# Replacements in a minibinder against scabies mite glutathione S-transferase

The target is glutathione S-transferase 1-1 from Sarcoptes scabiei.

Target sequence: MAKPTFYYMPESPPCRTVMAVARMIGLDMEMKKLNLRNKEHLTPEFLKINPMHKVPTLVEPDGFALGESRAISTYIIQKYKPSSPLYPVDDLRRRAHIDGWLQYDCSTLGPALRAVIMDRMYGGGLNENRLNQTKETLKTLNEVLKALEGRYLLDDQITVADISMYFSCNMIEVLPDLEMSDYEHLCKWYKNMTEAMNAVDHDGLFAEAIQSAKKYIAEKL

Starting binder: SAKELFNTMDDDEKKMFFNIEESGYGKKLYKKLKKELPDASEEDINELYYLLIIIIAWEDSAIFFRN

The two are predicted to dock like this:
């Protein structure tokens, strides 16, 4: 049976979100790792592969193509394992809460962390105002998580929202300007998620990606 | 050409391009190219410089900027 093709870079947190979801639902994919660091790409062949540099991208055997990690993640759950509690198709209000967290991750948490990364790499170093804004974002998230009664964002059942948020929070580990332990409840949730993701990181790829990202940021400095 | 490739970039990729170009990293890269290619014309150095910035923008976008 033909399987979907997944274009990815392991260093990219949203790619790891899709990979973790696929592993948890038992979806086998044709994995196409992109290497944009190879300086051989000033050729006509490079121009042909240019559209595929927009990882993550999922392509079905019939040619249906989909970007955006959160869209890919909910799509593969709904298509390949609709019974999964990662994204329950039959519980409208629970799904609405999951969608709310996915939107928060995309619109607020991810951008806040990436802004500090951009400043560190290319902004002339530290921008104190942006760093403080990101710290306030993390402080607010920590207070929201203080009110949680379960292990995960909604309750004791892990969902795709947890997975997406976890890989965004990996960026906290790669930045020297942020410390996870400053945020007690976020840190507790993050440890729960690290344990859950270790169960599907049997090749150590997720752990290695964090260390690789630390080196990449250091090399840009 | 670097202009043709730049025109294929989306808005987020273009923002990354300008962030890199205006940074200390981009300025160091330009100076390095002039130093390593002293016989090259300014046009040739600019073309190579912008091609490299585009490649770096795609790479960094893939790692950090994608959703």
């Amino acid at each position: 049976m033909a399987k979907p093709t997944f274009y990815y870079m392991p260093e990219s947190p949203p790619c790891r979100t899709v990979m973790a979801v696929a592993r948890m639902i038992g979806l086998d994919m044709e994995m196409k790792k992109l290497n944009l660091r190879n300086k051989e790409h000033l050729t006509p062949e490079f121009l042909k592969i240019n559209p595929m540099h927009k990882v993550p991208t999922l392509v079905e055997p019939d040619g249906f193509a989909l970007g955006e990690s959160r869209a890919i993640s909910t799509y593969i759950i709904q298509k390949y394992k609709p019974s999964s509690p990662l994204y329950p198709v039959d519980d409208l209000r629970r799904r609405a809460h999951i969608d709310g967290w996915l939107q928060y991750d995309c619109s607020t948490l991810g951008p806040a962390l990436r802004a500090v990364i951009m400043d560190r790499m290319y902004g002339g170093g530290l921008n104190e105002n942006r760093l403080n804004q990101t710290k306030e974002t993390l402080k607010t998230l920590n207070e929201v998580l203080k009110a949680l009664e379960g292990r995960y964002l909604l309750d004791d059942q892990i969902t795709v929202a947890d997975i997406s948020m976890y890989f965004s929070c990996n960026m906290i580990e790669v930045l020297p300007d942020l410390e996870m332990s400053d945020y007690e409840h976020l840190c507790k949730w993050y440890k729960n998620m690290t344990e859950a993701m270790n169960a599907v990181d049997h090749d150590g790829l997720f752990a290695e990606a964090i260390q690789s990202a630390k080196k990449y940021i250091a090399e840009k400095l | 050409s670097a202009k043709e490739l730049f025109n294929t970039m989306d808005d987020d990729e273009k923002k990354m391009f300008f962030n890199i170009e205006e940074s200390g990293y981009g300025k160091k890269l330009y100076k390095k190219l002039k130093k390593e290619l002293p016989d090259a014309s300014e046009e040739d150095i600019n073309e190579l410089y912008y091609l490299l910035i585009i490649i770096i923008a795609w790479e960094d976008s893939a790692i950090f900027f994608r959703n």

Every structure and outcome here is a model's prediction, and none is a laboratory measurement.

## Design 1: Tyr25 to Phe, Ile55 to Leu, Asp60 to Trp

By the model, this design is far less likely to bind than the start, which remains the working design. It has no reliable pose. Originally, Tyr25 rests on target Tyr122, Ile55 lies against target Leu42 and Phe46, and Asp60, in helix 4, hydrogen-bonds to target Tyr122 and Tyr216. Tryptophan may be too bulky for those bonds, though any of the replacements could be responsible.

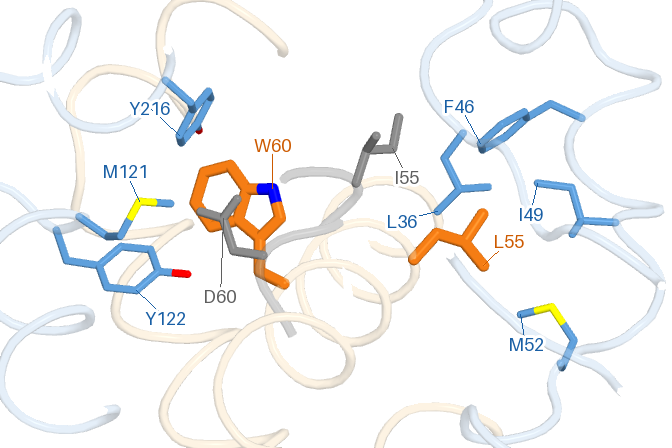
Asp60 to Trp and Ile55 to Leu near target Phe46, Tyr122 and Tyr216, with old side chains gray, new ones orange and target residues blue. Throughout, dashed lines are the polar contacts of just the one model drawn; the text goes by what most predictions agree on, which may be fewer bonds.

## Design 2: Leu51 to Val, Ile55 to Val, Asp60 to Tyr, Ala62 to Thr

Binding is far less likely, by the model, and no convincing complex forms. The shorter valines may lose hold of target Leu42, while position 60 again receives a large ring. Threonine adds branching where Ala62's backbone bonds to target Ser12.

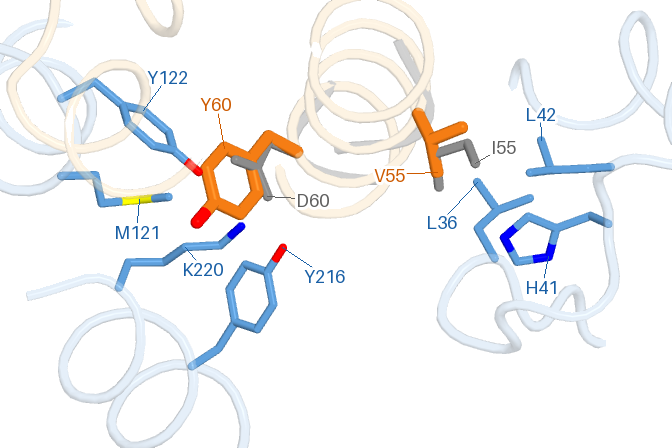
Ile55 to Val and Asp60 to Tyr, overlaid on the earlier pose near target Leu42, Tyr122 and Tyr216.

## Design 3: Ser23 to Ala, Ala62 to Leu, Ile63 to Thr, Phe64 to Leu

The model rates this much less likely to bind and cannot place it confidently. In the working design, Ser23 touches target Tyr122, Ile63 meets target Met9, Glu11 and Tyr216, and Phe64 nestles among target Ile117, Met121, Tyr216 and Ile217. Shrinking the last two plausibly underfills these sites.

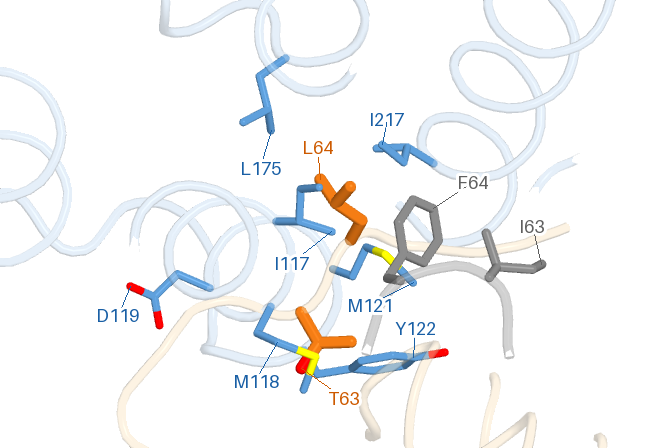
Phe64 to Leu and Ile63 to Thr, overlaid on the earlier pose near target Ile117, Met121 and Ile217.

## Design 4: Leu5 to Val, Ala62 to Pro, Phe65 to Leu

This variant is also far less likely to bind, by the model, with its position unresolved. Leu5 had leaned on target Leu47, and Phe65 only grazed target Arg114. Proline, lacking a backbone NH, may distort helix 4 beside target Ser12.

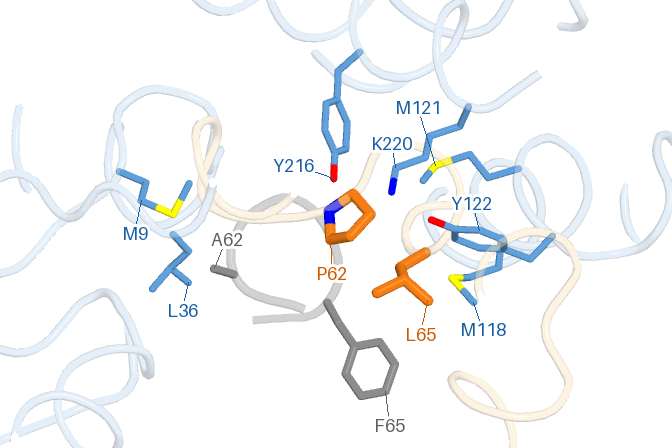
Ala62 to Pro and Phe65 to Leu, overlaid on the earlier pose near target Met9 and Met118.

## Design 5: Asn19 to Met, Asp60 to Thr

The pair is more likely to bind, by the model, and becomes the working design. Thr60 keeps both tyrosine hydrogen bonds and now contacts target Met118. Position 19, in helix 2, shifts from target Met118 to Tyr122. Added nonpolar surface probably suits this greasy patch, even though Asn67 loses its bond to target Arg114.

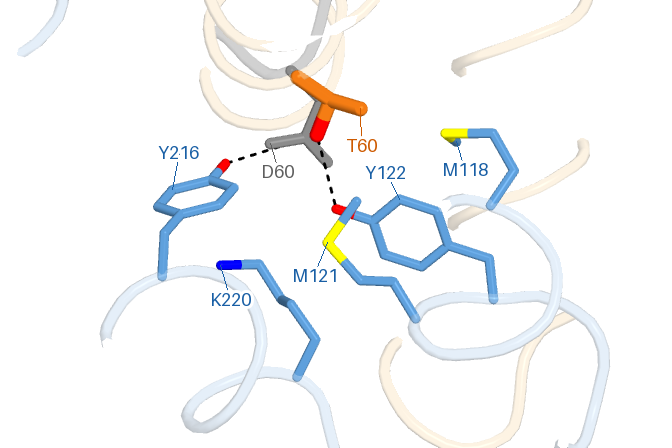
Asp60 to Thr among target Met118, Tyr122 and Tyr216.

## Design 6: Glu13 to Ala, Trp58 to Phe, Ile63 to Met, Arg66 to Tyr

The model finds this about as likely to bind, so design 5 stays. Phe58 trades target Leu42 for Met9, Leu34, Leu36 and Pro51, keeping His53. Met63 exchanges target Met9 for Ala213. Position 66 still touches target Lys54, and position 13 remains marginal. Gains and losses may cancel.

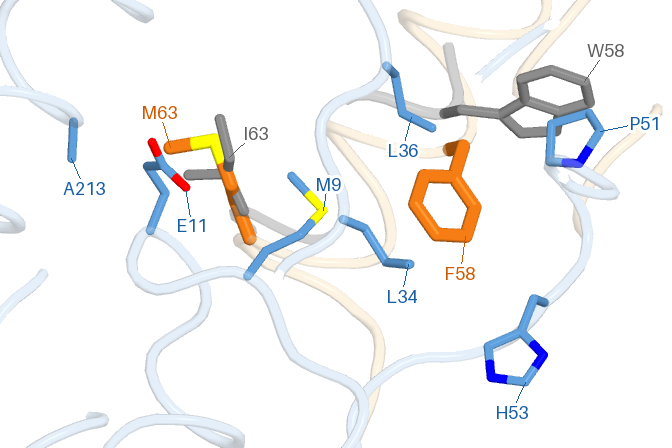
Trp58 to Phe and Ile63 to Met near target Leu36, His53 and Ala213.

## Design 7: Glu13 to Asp, Tyr25 to Phe

These replacements leave the binder less likely to bind, by the model, and are dropped. Position 13 still brushes target Lys54, and the helix 3 ring at 25 still meets target Tyr122 and Lys220. The contacts do not explain the decline.

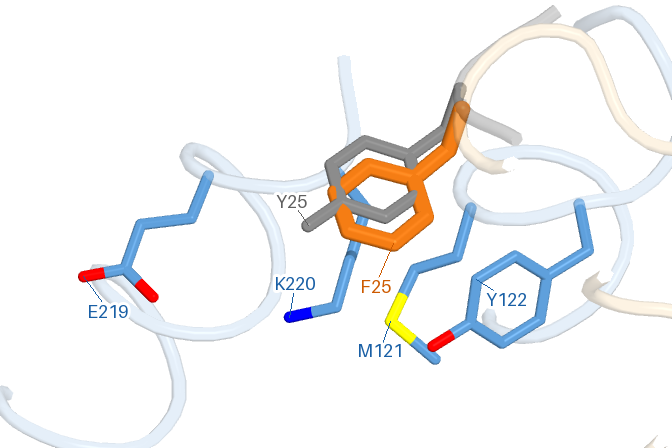
Tyr25 to Phe beside target Tyr122 and Lys220.

## Design 8: Glu13 to Tyr, Met19 to Tyr, Ile56 to Leu, Phe64 to Tyr

The modelled likelihood of binding falls sharply, and no dependable pose emerges. Glu13 and Ile56 had little contact to lose, whereas Met19 lay on target Tyr122. A hydroxyl at 64 may sit badly among target Ile117, Met121 and Ile217.

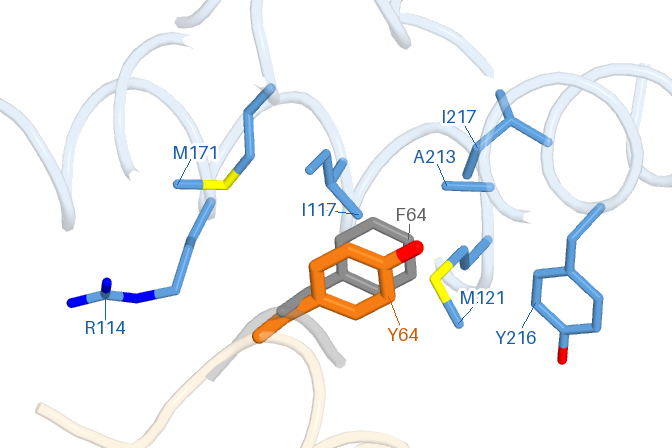
Phe64 to Tyr among target Ile117, Met121 and Ile217.

## Design 9: Ile20 to Met, Ile56 to Tyr, Ala62 to Ile

By the model, binding is much less likely, with no settled arrangement. Ile20 had rested on target Tyr122, and Ala62 against target Met9 and Ser12. Like threonine, leucine and proline, isoleucine may not fit at 62, although none is tested alone.

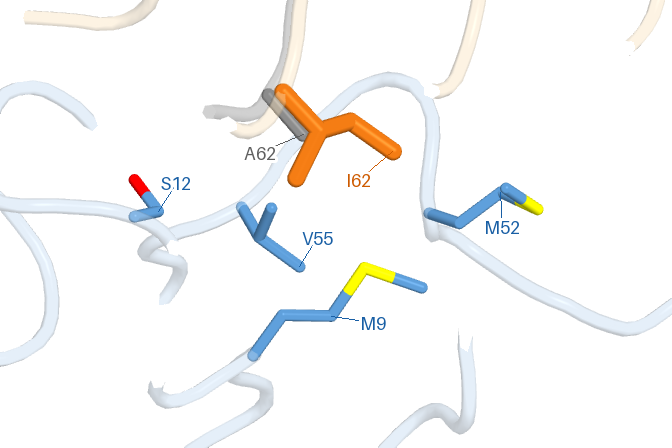
Ala62 to Ile beside target Met9 and Ser12.

## Design 10: Ile20 to Gln, Phe65 to Val, Asn67 to Thr

The model judges this far less likely to bind and leaves its placement uncertain. Glutamine brings polarity to the contact with target Tyr122, and valine offers less surface to target Arg114 and Met118. Threonine may also disturb the terminal residue's backbone bonds to target Ser69.

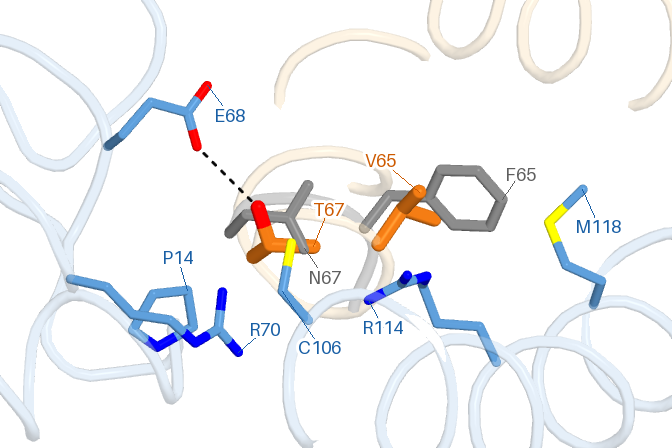
Asn67 to Thr and Phe65 to Val near target Cys106, Arg114 and Met118.

## Design 11: Ile20 to Val, Glu59 to Ile, Ile63 to Met

This design is far less likely to bind, by the model. Ile59 keeps target Leu36 but loses the salt bridge to target Arg37 and all contact with target Tyr216. Val20 still reaches target Tyr122, and Met63 adds target Ala213. The losses at 59 are conspicuous, but may not be the cause.

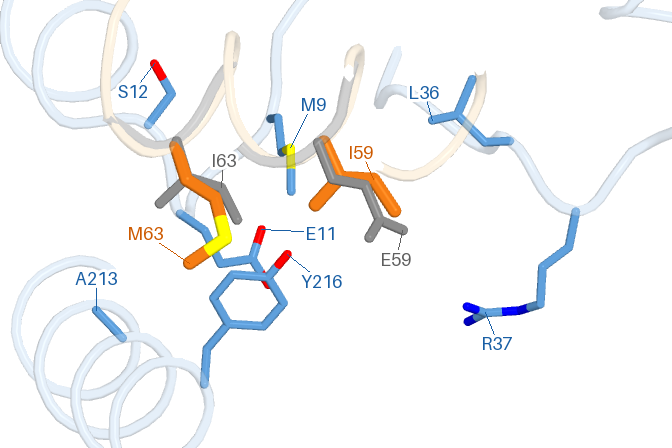
Ile63 to Met and Glu59 to Ile near target Arg37, Ala213 and Tyr216.

## Design 12: Asp10 to Glu, Glu59 to Ile

Binding is roughly as likely as before, by the model, and design 5 is retained. The salt bridges to target Lys54 and Arg37 both vanish, but Ile59 now stays against target Tyr216, and Arg66 gains a bond to target Val55's backbone. Neither bridge appears essential, so losing the Arg37 bridge is unlikely to explain design 11 alone.

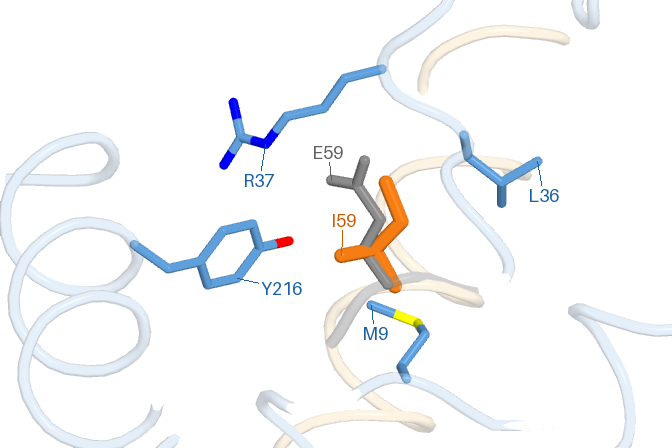
Glu59 to Ile near target Leu36, Arg37 and Tyr216.

## Design 13: Glu59 to Lys, Thr60 to Val, Ile63 to Val

The model sees binding as much less likely and finds no trustworthy pose. Lysine could repel target Arg37. Val60 matches threonine's shape but lacks the hydroxyl for bonding to the target's tyrosines, and Val63 shortens a packing side chain.

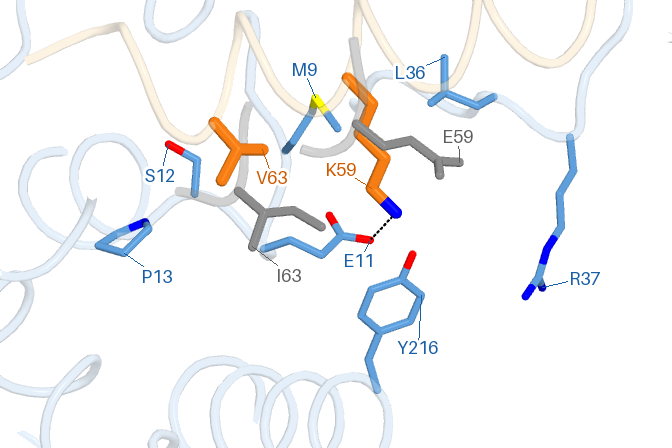
Ile63 to Val and Glu59 to Lys near target Glu11, Arg37 and Tyr216.

## Design 14: Met9 to Ile, Glu59 to Phe, Phe65 to Asp

Far less likely to bind by the model, this variant has no clear docking position. The binder's Met9 had no lasting target contact. Phe59 may crowd target Leu36 and Tyr216, while Asp65 puts a charge against nonpolar target Met118.

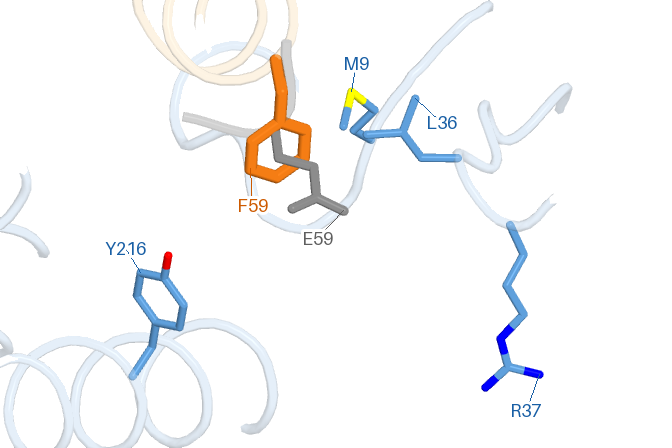
Glu59 to Phe near target Leu36, Arg37 and Tyr216.

## Design 15: Met16 to Phe, Glu59 to Gln, Phe64 to Leu, Asn67 to Tyr

The predicted chance of binding drops steeply, and the pose is unreliable. Rings replace Met16, which touched target Met118, and Asn67, which touched target Cys106. Gln59 removes the charge facing target Arg37, and Leu64 may again underfill its hydrophobic site.

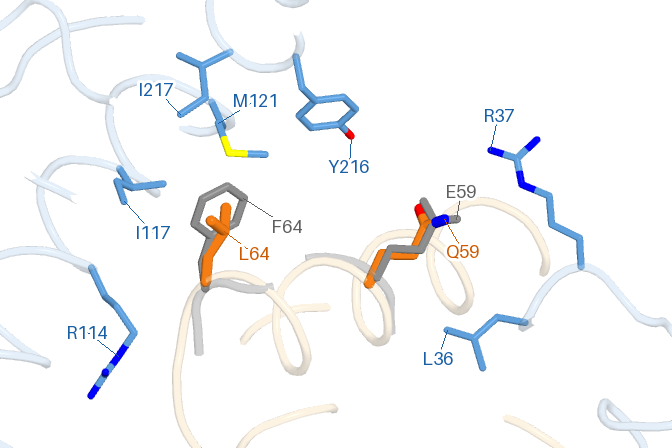
Phe64 to Leu and Glu59 to Gln near target Arg37, Ile117 and Tyr216.

## Design 16: Lys28 to Arg, Ile56 to Asn, Ile63 to Met

By the model, this is more likely to bind, and it becomes the working design. Positions 28 and 56 previously just skimmed the target. Now Arg28 hydrogen-bonds to the backbone of target Lys220 and Leu221, and Asn56 to target Tyr216 and Lys220. Met63 swaps target Met9 for Ala213. Given methionine's mixed results, the new polar bonds are the likelier explanation.

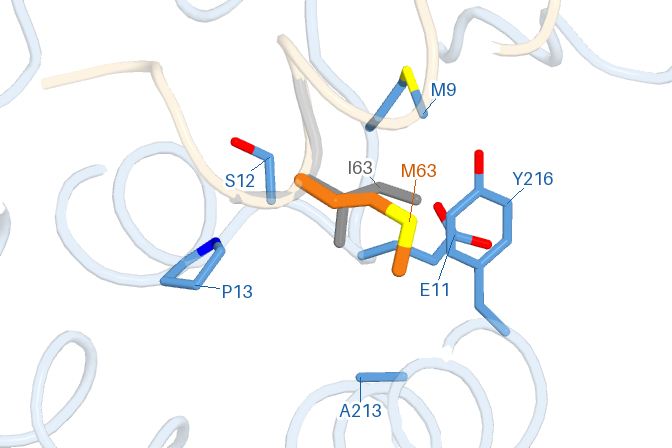
Ile63 to Met near target Glu11, Ala213 and Tyr216.

## Design 17: Leu5 to Val, Ile20 to Val, Arg28 to Asp, Met63 to His

The model makes this far less likely to bind than design 16, which stays. Asp28 cannot donate arginine's hydrogen bonds and loses contact, while Val20 and Tyr25 leave target Tyr122. His63 keeps methionine's neighbors. New contacts from Val5 to target Leu47 and Lys48 apparently do not compensate.

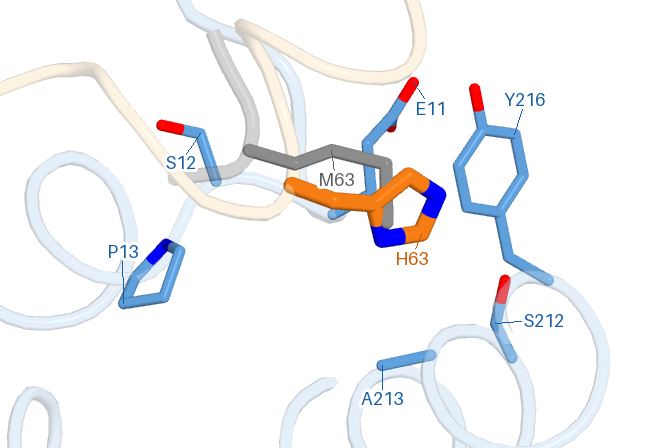
Met63 to His near target Glu11, Ala213 and Tyr216.

## Design 18: Phe6 to Tyr, Ser61 to Ile, Phe65 to Met, Arg66 to His

This set is more likely to bind, by the model, and is kept. Arg66 had placed a positive charge near target Lys54. Mostly neutral His66 keeps that contact, probably with less repulsion, and bonds to target Val55's backbone. Met65 preserves contact with target Arg114 and Met118. Positions 6 and 61 have no steady target contact before or after, though indirect effects are possible.

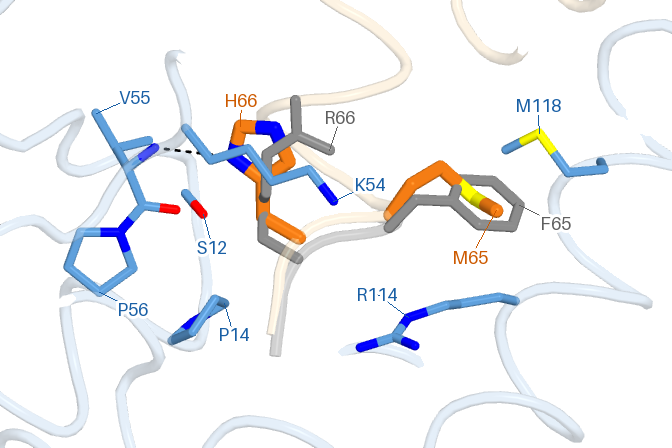
Arg66 to His and Phe65 to Met near target Lys54, Val55, Arg114 and Met118.

## What the predictions favor

Design 18 is the best overall, carrying the replacements from designs 5, 16 and 18. It has a confidently modelled interface and is predicted to be far more likely to bind than the start.

Final binder: SAKELYNTMDDDEKKMFFMIEESGYGKRLYKKLKKELPDASEEDINELYYLLIIINAWETIAMFMHN

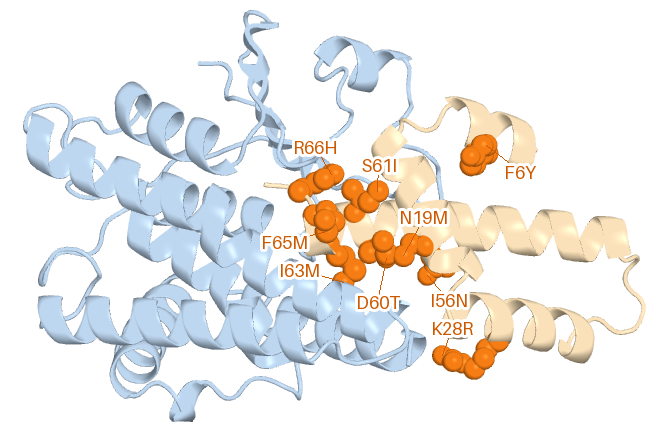
The final complex, with the target pale blue, the binder pale orange and side chains that differ from the start as orange spheres.

Since replacements come in groups, each preference is an inference. Helix 4 and the tail carry most of the interface. The predictions favor small hydrogen-bonding side chains, Asn56 and Thr60, at target Tyr216, with alanine at 62 and phenylalanine at 64. Positions 63 and 65 suit sizeable nonpolar residues such as methionine, and 59 accepts glutamate or, in one context, isoleucine.

Around this core, the model favors nonpolar Met16, Met19 and Ile20 against target Tyr122, a hydrogen-bond donor such as Arg28 at the target's C-terminus, and His66 and Asn67 bonding to target Val55 and Ser69. It disfavors designs with rings at 60, anything larger than alanine at 62, substitutes for Ile20 or Phe64, lysine at 59, or aspartate at 28 or 65.